Researcher: A tryptophan on a helix near the end of the chain marks this site on a NUDIX domain-containing protein from Spirulina.

The target sequence, possibly a single domain, is: MAKKSKIRVIALALIHRGDDLFLSLGRDPETGREFCRALGGGVEFGETSADALRREFQEELQAELANVAYLGCIESLFTYNNIPHHEIIQLYRADFVDQKFYDLDVITFHEGDGCAKAERTKEARWIPLGELQTNPDRLVPAACWQYLDELAL

The starting 64-residue minibinder is: SREAFFASLRQAAEEFEAATGVPRSFLFAFLRGAEEQREPPEVVARRFVRFAAMLLRRHLREQQ

Predicted starting complex, target first:
Amino acid sequence: MAKKSKIRVIALALIHRGDDLFLSLGRDPETGREFCRALGGGVEFGETSADALRREFQEELQAELANVAYLGCIESLFTYNNIPHHEIIQLYRADFVDQKFYDLDVITFHEGDGCAKAERTKEARWIPLGELQTNPDRLVPAACWQYLDELAL
Amino acid sequence: SREAFFASLRQAAEEFEAATGVPRSFLFAFLRGAEEQREPPEVVARRFVRFAAMLLRRHLREQQ
């Protein structure tokens, strides 16, 4: 049986605290490349991308979102762990309802598909925009840069 | 052409840095991301101006 590569629809939220962005941290085990990315997850059959975003934040962080607003769509093609990926990203801005998330500098969460043995521990941080200045390619996908003015008021 | 459009915006980012002191690295990152997408040039240009304005406001606050 031939395995087909597939396109995934992903919902992600840009959340800010002043000039800090709330980003998950990752590292490609094949290349050693470090990167950071807005949080969210896959859209499942039968739900809107906004509902998927709320569901993913509830599942991973037990976090309710407020002020969820659509920013745009990013087509993201990349390689991770030597595997090509193709994502259609529905990008949102949002806020946390619970103020506690703004008071923590590091949040550990479990990213998984709901299988208890398959869950992985990941880390999210408030990353100052200035920290990205020397290596802005850490922020993925690169097209996220096009939307950051939507956050600053 | 599309190539010429992005080259012009890269030049604008360099001129913006020279005029304001805002580092061009963020504007270059913006342009790398925008070039990967197929957005109309007028959309990219409007976002570029808004993004540069945001960077300038942030830069001026940091000049305390």
């Amino acid at each position: 049986m031939a395995k087909k590569s597939k396109i995934r629809v992903i919902a992600l939220a840009l959340i800010h605290r002043g000039d800090d962005l709330f980003l998950s941290l990752g590292r490609d085990p094949e290349t050693g490349r470090e990167f950071c990315r807005a949080l969210g997850g896959g859209v499942e059959f039968g739900e809107t991308s906004a509902d998927a975003l709320r569901r993913e934040f509830q599942e991973e962080l037990q976090a309710e979102l407020a002020n969820v607003a659509y920013l745009g769509c990013i087509e993201s093609l990349f390689t991770y762990n030597n595997i090509p990926h193709h994502e259609i990203i529905q990008l949102y801005r949002a806020d946390f309802v619970d103020q506690k998330f703004y008071d923590l500098d590091v949040i550990t969460f479990h990213e998984g598909d709901g299988c208890a043995k398959a869950e992985r521990t990941k880390e999210a941080r408030w990353i100052p925009l200035g920290e990205l200045q020397t290596n802005p390619d850490r922020l993925v996908p690169a097209a996220c840069w096009q939307y950051l003015d939507e956050l600053a008021l | 052409s599309r190539e010429a459009f992005f080259a012009s915006l890269r030049q604008a980012a360099e001129e913006f840095e020279a005029a304001t002191g805002v580092p061009r690295s963020f504007l270059f990152a913006f342009l790398r991301g925008a070039e990967e997408q197929r957005e109309p040039p007028e959309v990219v240009a409007r976002r570029f101006v808004r993004f540069a304005a945001m960077l300038l406001r942030r830069h001026l606050r940091e000049q305390q």

How do they meet?

Modeller: Every structure and binding effect here is computed, however believable, and none is measured. The binder's second and third helices lie across that tryptophan, the target's Trp145, and reach target Glu75 and Asp19 at the edges. The starting design is our first reference.

Researcher: The first round edits a binder residue in helix 1 with no steady target contact. Were the binder to carry p.Glu15Ala, how would it fare?

Modeller: Likely better, so it becomes the reference. Ala15 makes no steady contact either, leaving the gain unexplained by the interface.

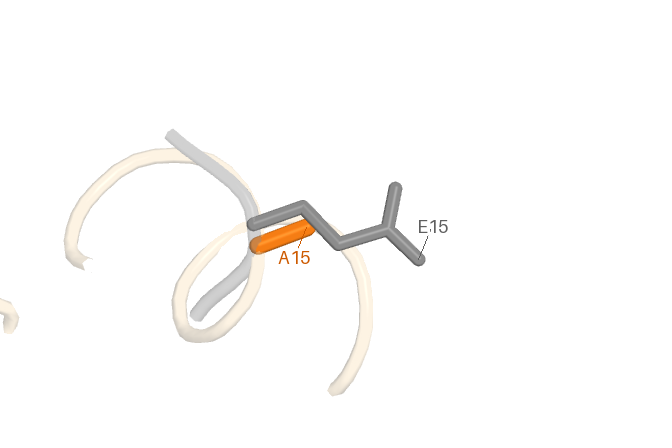
p.Glu15Ala, with the old side chain gray and the new orange; target residues, blue in these close-ups, are too distant to appear here. In every panel, a dashed line is a polar contact in that particular model; a bond that most other predictions lack is treated as absent in the text.

Researcher: Binder Gln37, in helix 2, rests on target Ile74 and Ala143 and hydrogen-bonds to the Glu75 backbone. Tighter or looser binding after p.Gln37Glu?

Modeller: Much looser, by prediction. The packing survives, but the hydrogen bond goes. Glutamate lacks the amide donor and brings negative charge near target Glu75, and both may hurt.

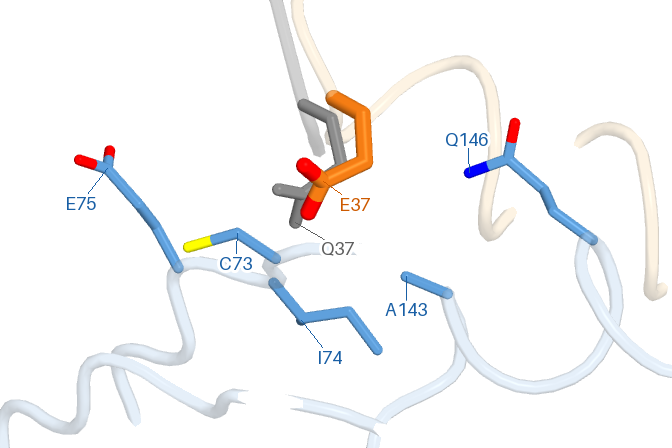
p.Gln37Glu beside target Ile74, Glu75 and Ala143.

Researcher: Binder Ala7 and Ala52 have no steady contact, Glu36 grazes target Ala142, and Met54 in helix 3 meets target Leu153. Could p.Ala7Glu + p.Glu36Ser + p.Ala52Lys + p.Met54Leu cost some grip?

Modeller: No, the predicted grip tightens, and all four enter the reference. Leu54 touches target Asp149 as well as Leu153, Ser36 grazes target Ala143, and binder Gln37 now packs against target Glu75. Leucine may fit more snugly, but no edit is tested alone.

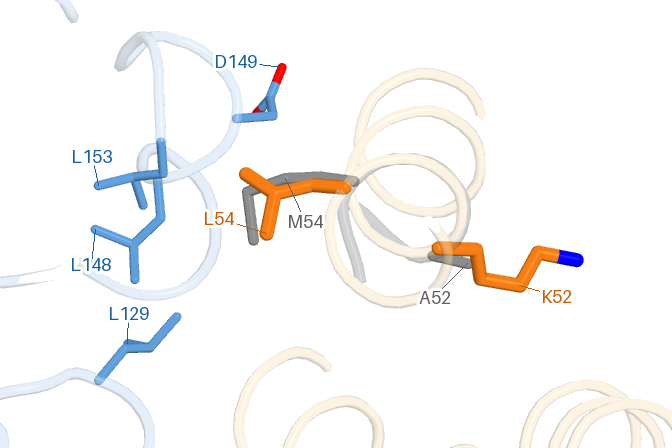
p.Met54Leu and p.Ala52Lys with target Leu148, Asp149 and Leu153.

Researcher: Binder Arg2 and Ala19 sit clear of the target, while Phe51 in helix 3 lies against target Trp145. How would p.Arg2Tyr + p.Ala19Glu + p.Phe51Gly fare?

Modeller: Likely far worse than the reference. No reliable binding arrangement emerges, so contacts cannot tell us which edit matters.

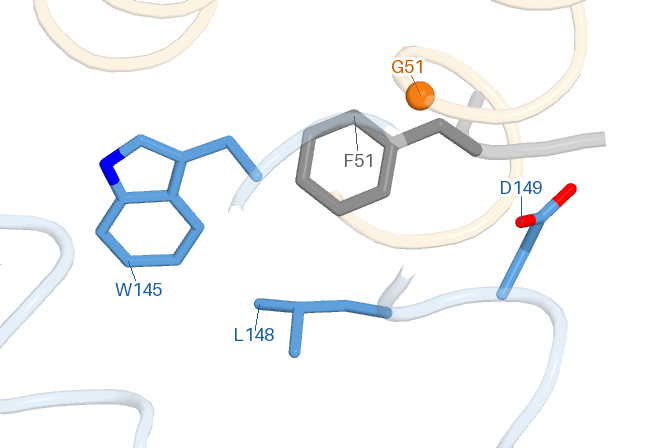
p.Phe51Gly near target Trp145, Leu148 and Asp149.

Researcher: In binder helix 2, Gly33 skims target Ala142, Ala143 and Gln146, Ala34 meets Gln146, and Gln37 holds the Glu75 backbone. Tighter or looser after p.Gly33Ala + p.Ala34Leu + p.Gln37Arg?

Modeller: Much looser is the expectation, with the binder's placement uncertain. All three side chains grow where the helix runs close to the target, so crowding is plausible.

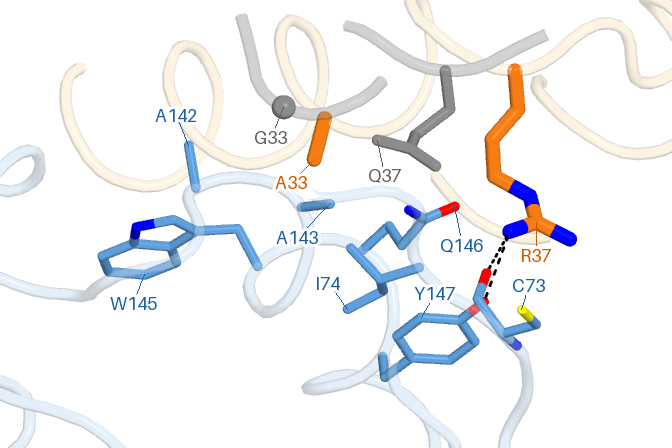
p.Gln37Arg and p.Gly33Ala near target Ile74, Ala143 and Gln146.

Researcher: Binder Glu39, in a loop, brushes target Cys73 and Tyr147, Pro41 has no steady contact, and Phe51 leans on target Trp145. Could p.Glu39Val + p.Pro41Glu + p.Phe51Gly weaken the hold?

Modeller: No, the modelled hold strengthens, and these edits join the reference. Val39 packs against target Gln146, while Gly51 only skims target Leu148 and Asp149. Binder Phe30 trades target Trp145 for Leu148, and binder Arg47 now bonds to the target's Gln146 backbone. Removing the ring may allow this repacking, though credit is shared. Gly51 alone evidently does not explain the fourth round.

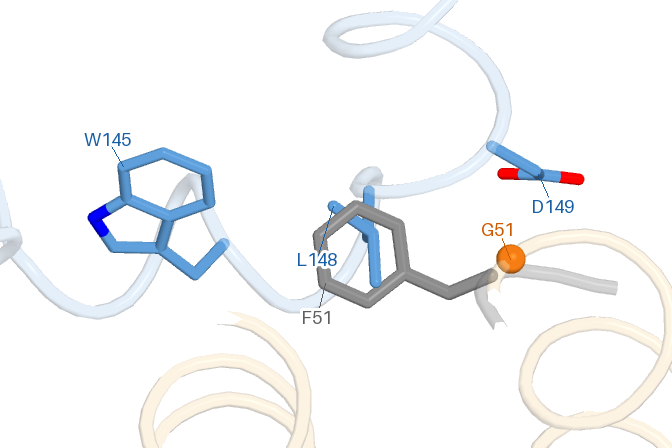
p.Phe51Gly beside target Trp145, Leu148 and Asp149.

Researcher: Binder Gln11 and Phe28 make no steady contact, Gly51 skims the target, and Leu54 meets target Asp149, Ala152 and Leu153. How would p.Gln11Arg + p.Phe28Tyr + p.Gly51Phe + p.Leu54Met compare?

Modeller: Likely worse than the reference. Phe51 and binder Phe30 return to target Trp145, but Phe30 leaves target Leu148, Met54 misses target Ala152, and binder Phe26 loses target Leu132. Partly undoing the repacking may be the cost.

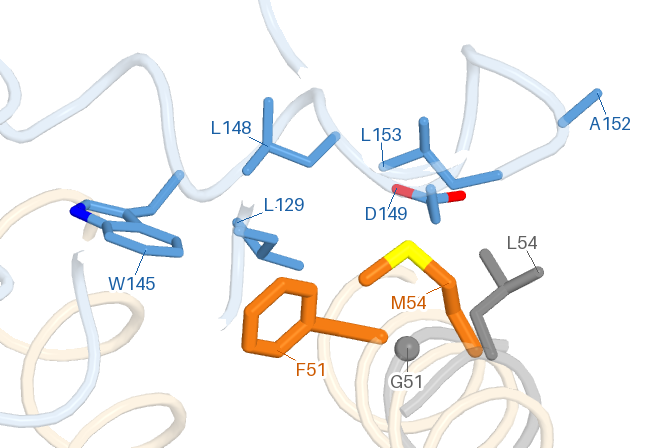
p.Leu54Met and p.Gly51Phe with target Trp145, Leu148 and Ala152.

Researcher: Binder Gly33 just brushes target Ala143 and Gln146. Tighter or looser after p.Gly33Phe?

Modeller: Predicted to be much looser, with no dependable placement. Glycine probably lets the helix approach closely, leaving no room for a ring.

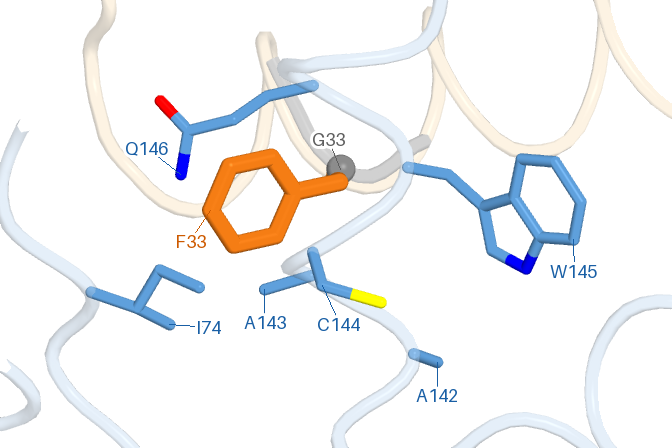
p.Gly33Phe laid onto the reference pose, near target Ala143, Trp145 and Gln146.

Researcher: Binder Ser25 and Arg47 bond to the target backbone at Gln133 and Gln146 respectively. Binder Leu55 meets target Leu148, and Arg57 grazes target Ala152 and Leu153. Could p.Ser25Val + p.Arg47Lys + p.Leu55Lys + p.Arg57Lys cost some grip?

Modeller: Yes, the predicted grip loosens greatly, and the complex becomes uncertain. Valine has no hydroxyl, and Lys55 puts charge at a hydrophobic contact. Either could contribute.

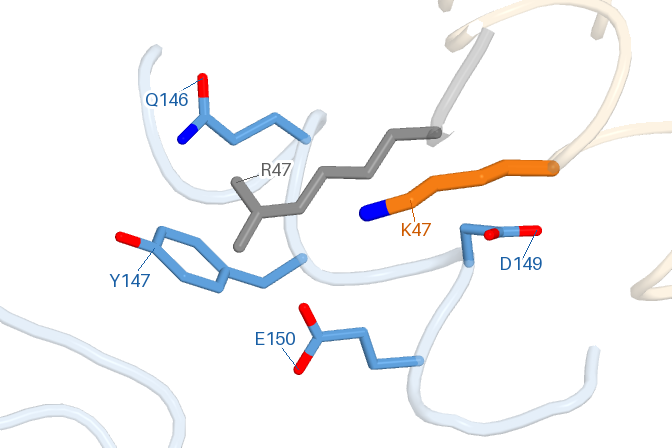
p.Arg47Lys near target Gln146, Tyr147 and Asp149.

Researcher: Binder Phe26, in helix 2, nestles among target Leu129, Leu132, Gln133, Pro136 and Trp145. Were the binder to carry p.Phe26Val, how would it fare?

Modeller: Likely worse. Valine keeps target Gln133 and Trp145 and adds Leu148, but loses the other three. It seems too short to fill this largely hydrophobic pocket.

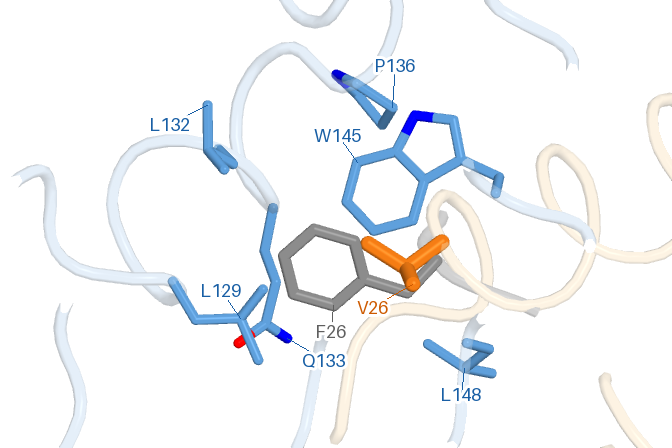
p.Phe26Val among target Leu129, Leu132, Pro136 and Trp145.

Researcher: Binder Arg57, in helix 3, only grazes target Ala152 and Leu153. Tighter or looser after p.Arg57Tyr?

Modeller: Far looser, as modelled, and no trustworthy complex forms. Such light contacts do not explain so large a loss.

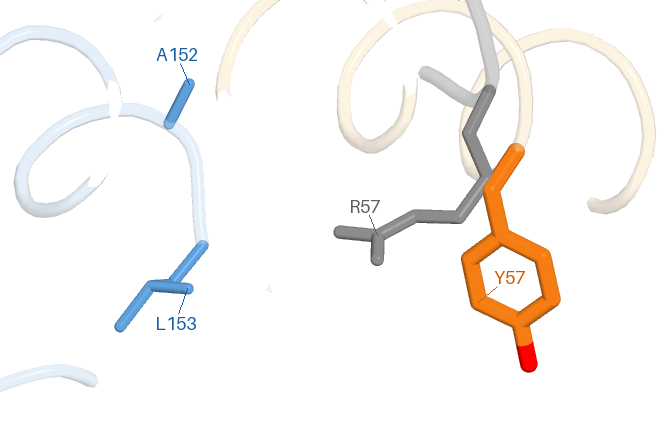
p.Arg57Tyr laid onto the reference pose, beside target Ala152 and Leu153.

Researcher: Binder Glu3 has no steady contact, Pro23 in a loop rests on target Gln133, and Phe26 fills its pocket. Could p.Glu3Ser + p.Pro23Asn + p.Phe26Met loosen the grip?

Modeller: No, the expected grip stays about as before, and the reference stands. Asn23 only brushes target Gln133. Met26 reaches target Leu129, Gln133 and Trp145, and binder Phe30 regains Trp145. A long, flexible hydrophobic chain may substitute for the ring.

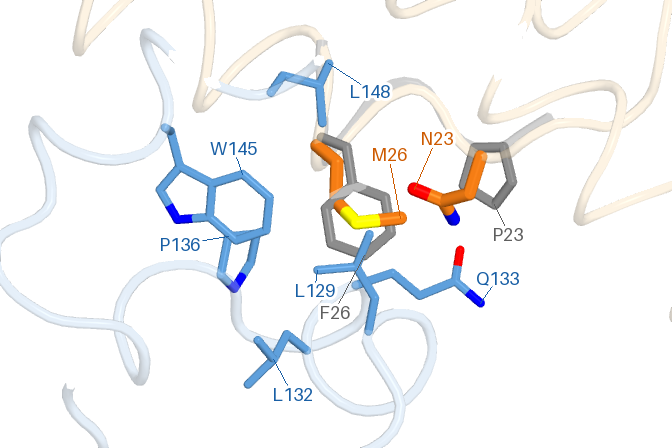
p.Phe26Met and p.Pro23Asn with target Leu129, Gln133 and Trp145.

Researcher: Binder Ser25 bonds to target Gln133, Phe30 meets target Gln146 and Leu148, and Gly51 skims Leu148. Binder Arg58 forms a salt bridge with target Asp19 and bonds to the backbone there and at Ala152 and Leu153. How would p.Ser25Asn + p.Phe30Trp + p.Gly51Leu + p.Arg58Tyr fare?

Modeller: Likely far worse, without a credible binding arrangement. Tyrosine cannot reproduce arginine's charged network, and the added bulk elsewhere may also hurt.

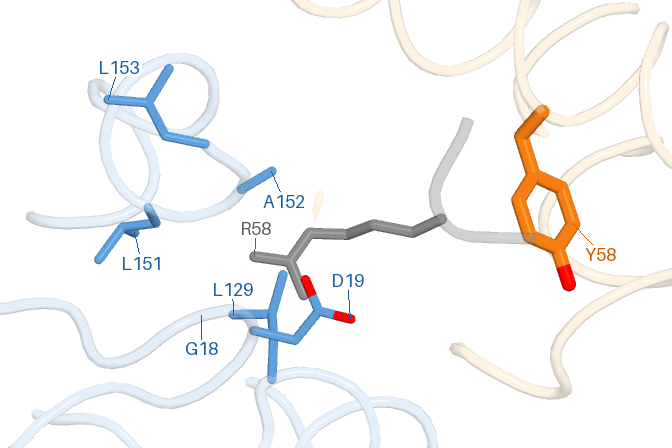
p.Arg58Tyr laid onto the reference pose, near target Asp19, Ala152 and Leu153.

Researcher: Binder Gln37 bonds to the target's Glu75 backbone and packs against Glu75, Ala143 and Gln146. Tighter or looser after p.Gln37His?

Modeller: Much looser, by prediction. Histidine keeps the bond but packs only against target Ala143. Binder Arg50 also loses its salt bridge to target Asp149, and binder Leu55 leaves target Leu148. Glutamine's shape apparently matters along with its bonding.

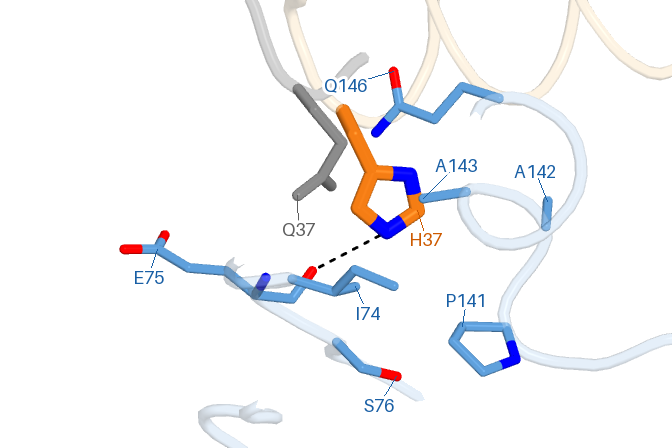
p.Gln37His beside target Glu75, Ala143 and Gln146.

Researcher: Binder Phe26 spans the pocket from target Leu129 to Trp145. Could p.Phe26His cost some grip?

Modeller: Yes, the computed grip loosens sharply, and the placement is unreliable. A polar ring probably suits those leucines poorly.

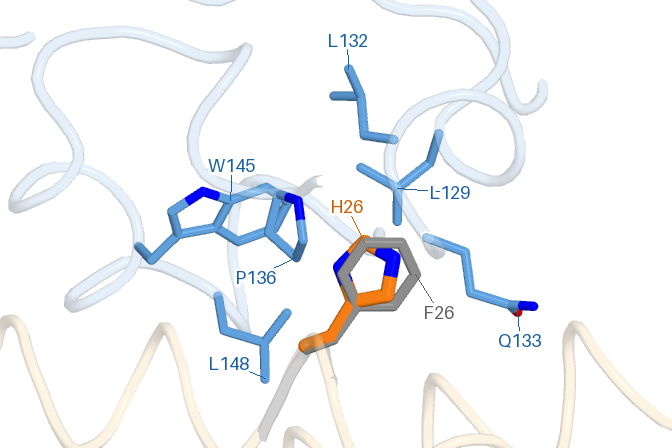
p.Phe26His laid onto the reference pose, among target Leu129, Leu132 and Trp145.

Researcher: Binder Pro23, Arg47, Leu55 and Arg58 engage target Gln133, Gln146, Leu148 and Asp19 respectively. How would p.Pro23Ile + p.Arg47Glu + p.Leu55Met + p.Arg58Asn compare?

Modeller: Likely far worse, and the binder sits differently. Ile23 loses contact, Glu47 meets target Ala143 and Gln146, and Met55 and Asn58 move to target Asp149. Losing two positive charges against an acidic surface is a plausible cause.

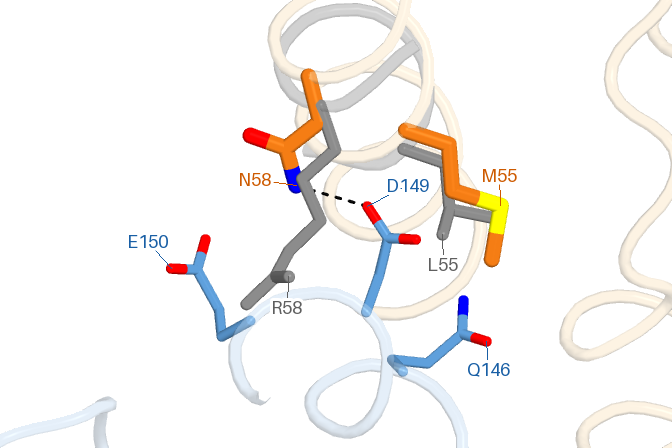
p.Arg58Asn and p.Leu55Met near target Gln146, Asp149 and Glu150, with the old binder laid onto the new pose.

Researcher: Binder Pro23 rests on target Gln133, Phe26 occupies its pocket, and Ser36 grazes target Ala143. Tighter or looser after p.Pro23Asn + p.Phe26Ile + p.Ser36Gln?

Modeller: Much looser is predicted. Asn23 and Gln36 keep similar contacts, but Ile26 misses target Leu129, Leu132 and Pro136, and binder Ser25 loses its hydrogen bond. Like valine, isoleucine branches near the backbone and may fit poorly, though it is not tested alone.

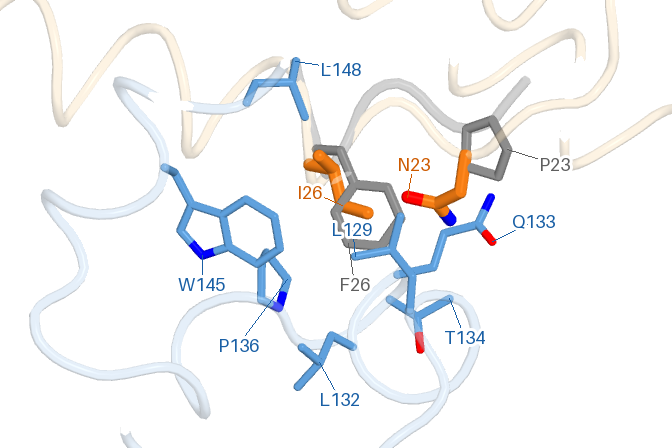
p.Phe26Ile and p.Pro23Asn with target Leu129, Gln133 and Trp145.

Researcher: Which design is best overall?

Modeller: The reference from round six, carrying the edits of rounds one, three and six. It is predicted to bind far better than the start, with a confidently modelled interface.

Its sequence is: SREAFFESLRQAAEAFEAATGVPRSFLFAFLRGAESQRVPEEVVARRFVRGKALLLRRHLREQQ

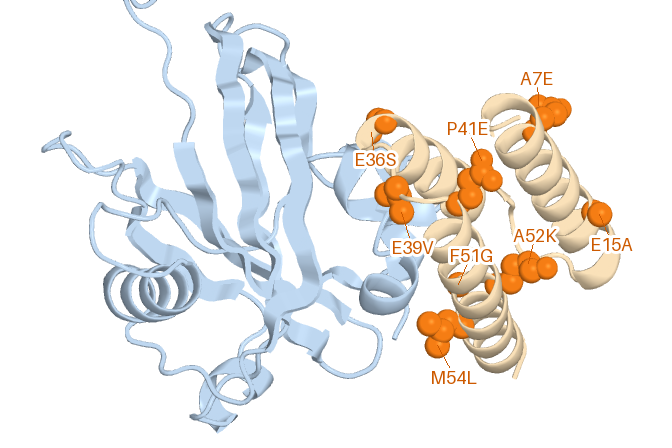
The final complex, with the target pale blue, the binder pale orange and side chains differing from the start as orange spheres.

Researcher: What does this target want from a binder?

Modeller: The predictions favor phenylalanine, or possibly methionine, at binder position 26, in the pocket beside target Trp145. They favor Gln37 against the target's Glu75 backbone and glycine at the close approach of binder position 33.

With less certainty, since these are only edited in groups, they favor binder Phe30, Leu54 and Leu55 around target Leu148 to Leu153, with Gly51 leaving room and Val39 against target Gln146. Binder Ser25 supplies a hydrogen bond, and arginines at 32, 47, 50, 58 and 61 face target Asp137, Asp149 and Asp19.

They disfavor short, beta-branched or polar side chains at binder position 26, bulk at 33, glutamate or histidine at 37, tyrosine at 57, and stripping positive charge from helix 3.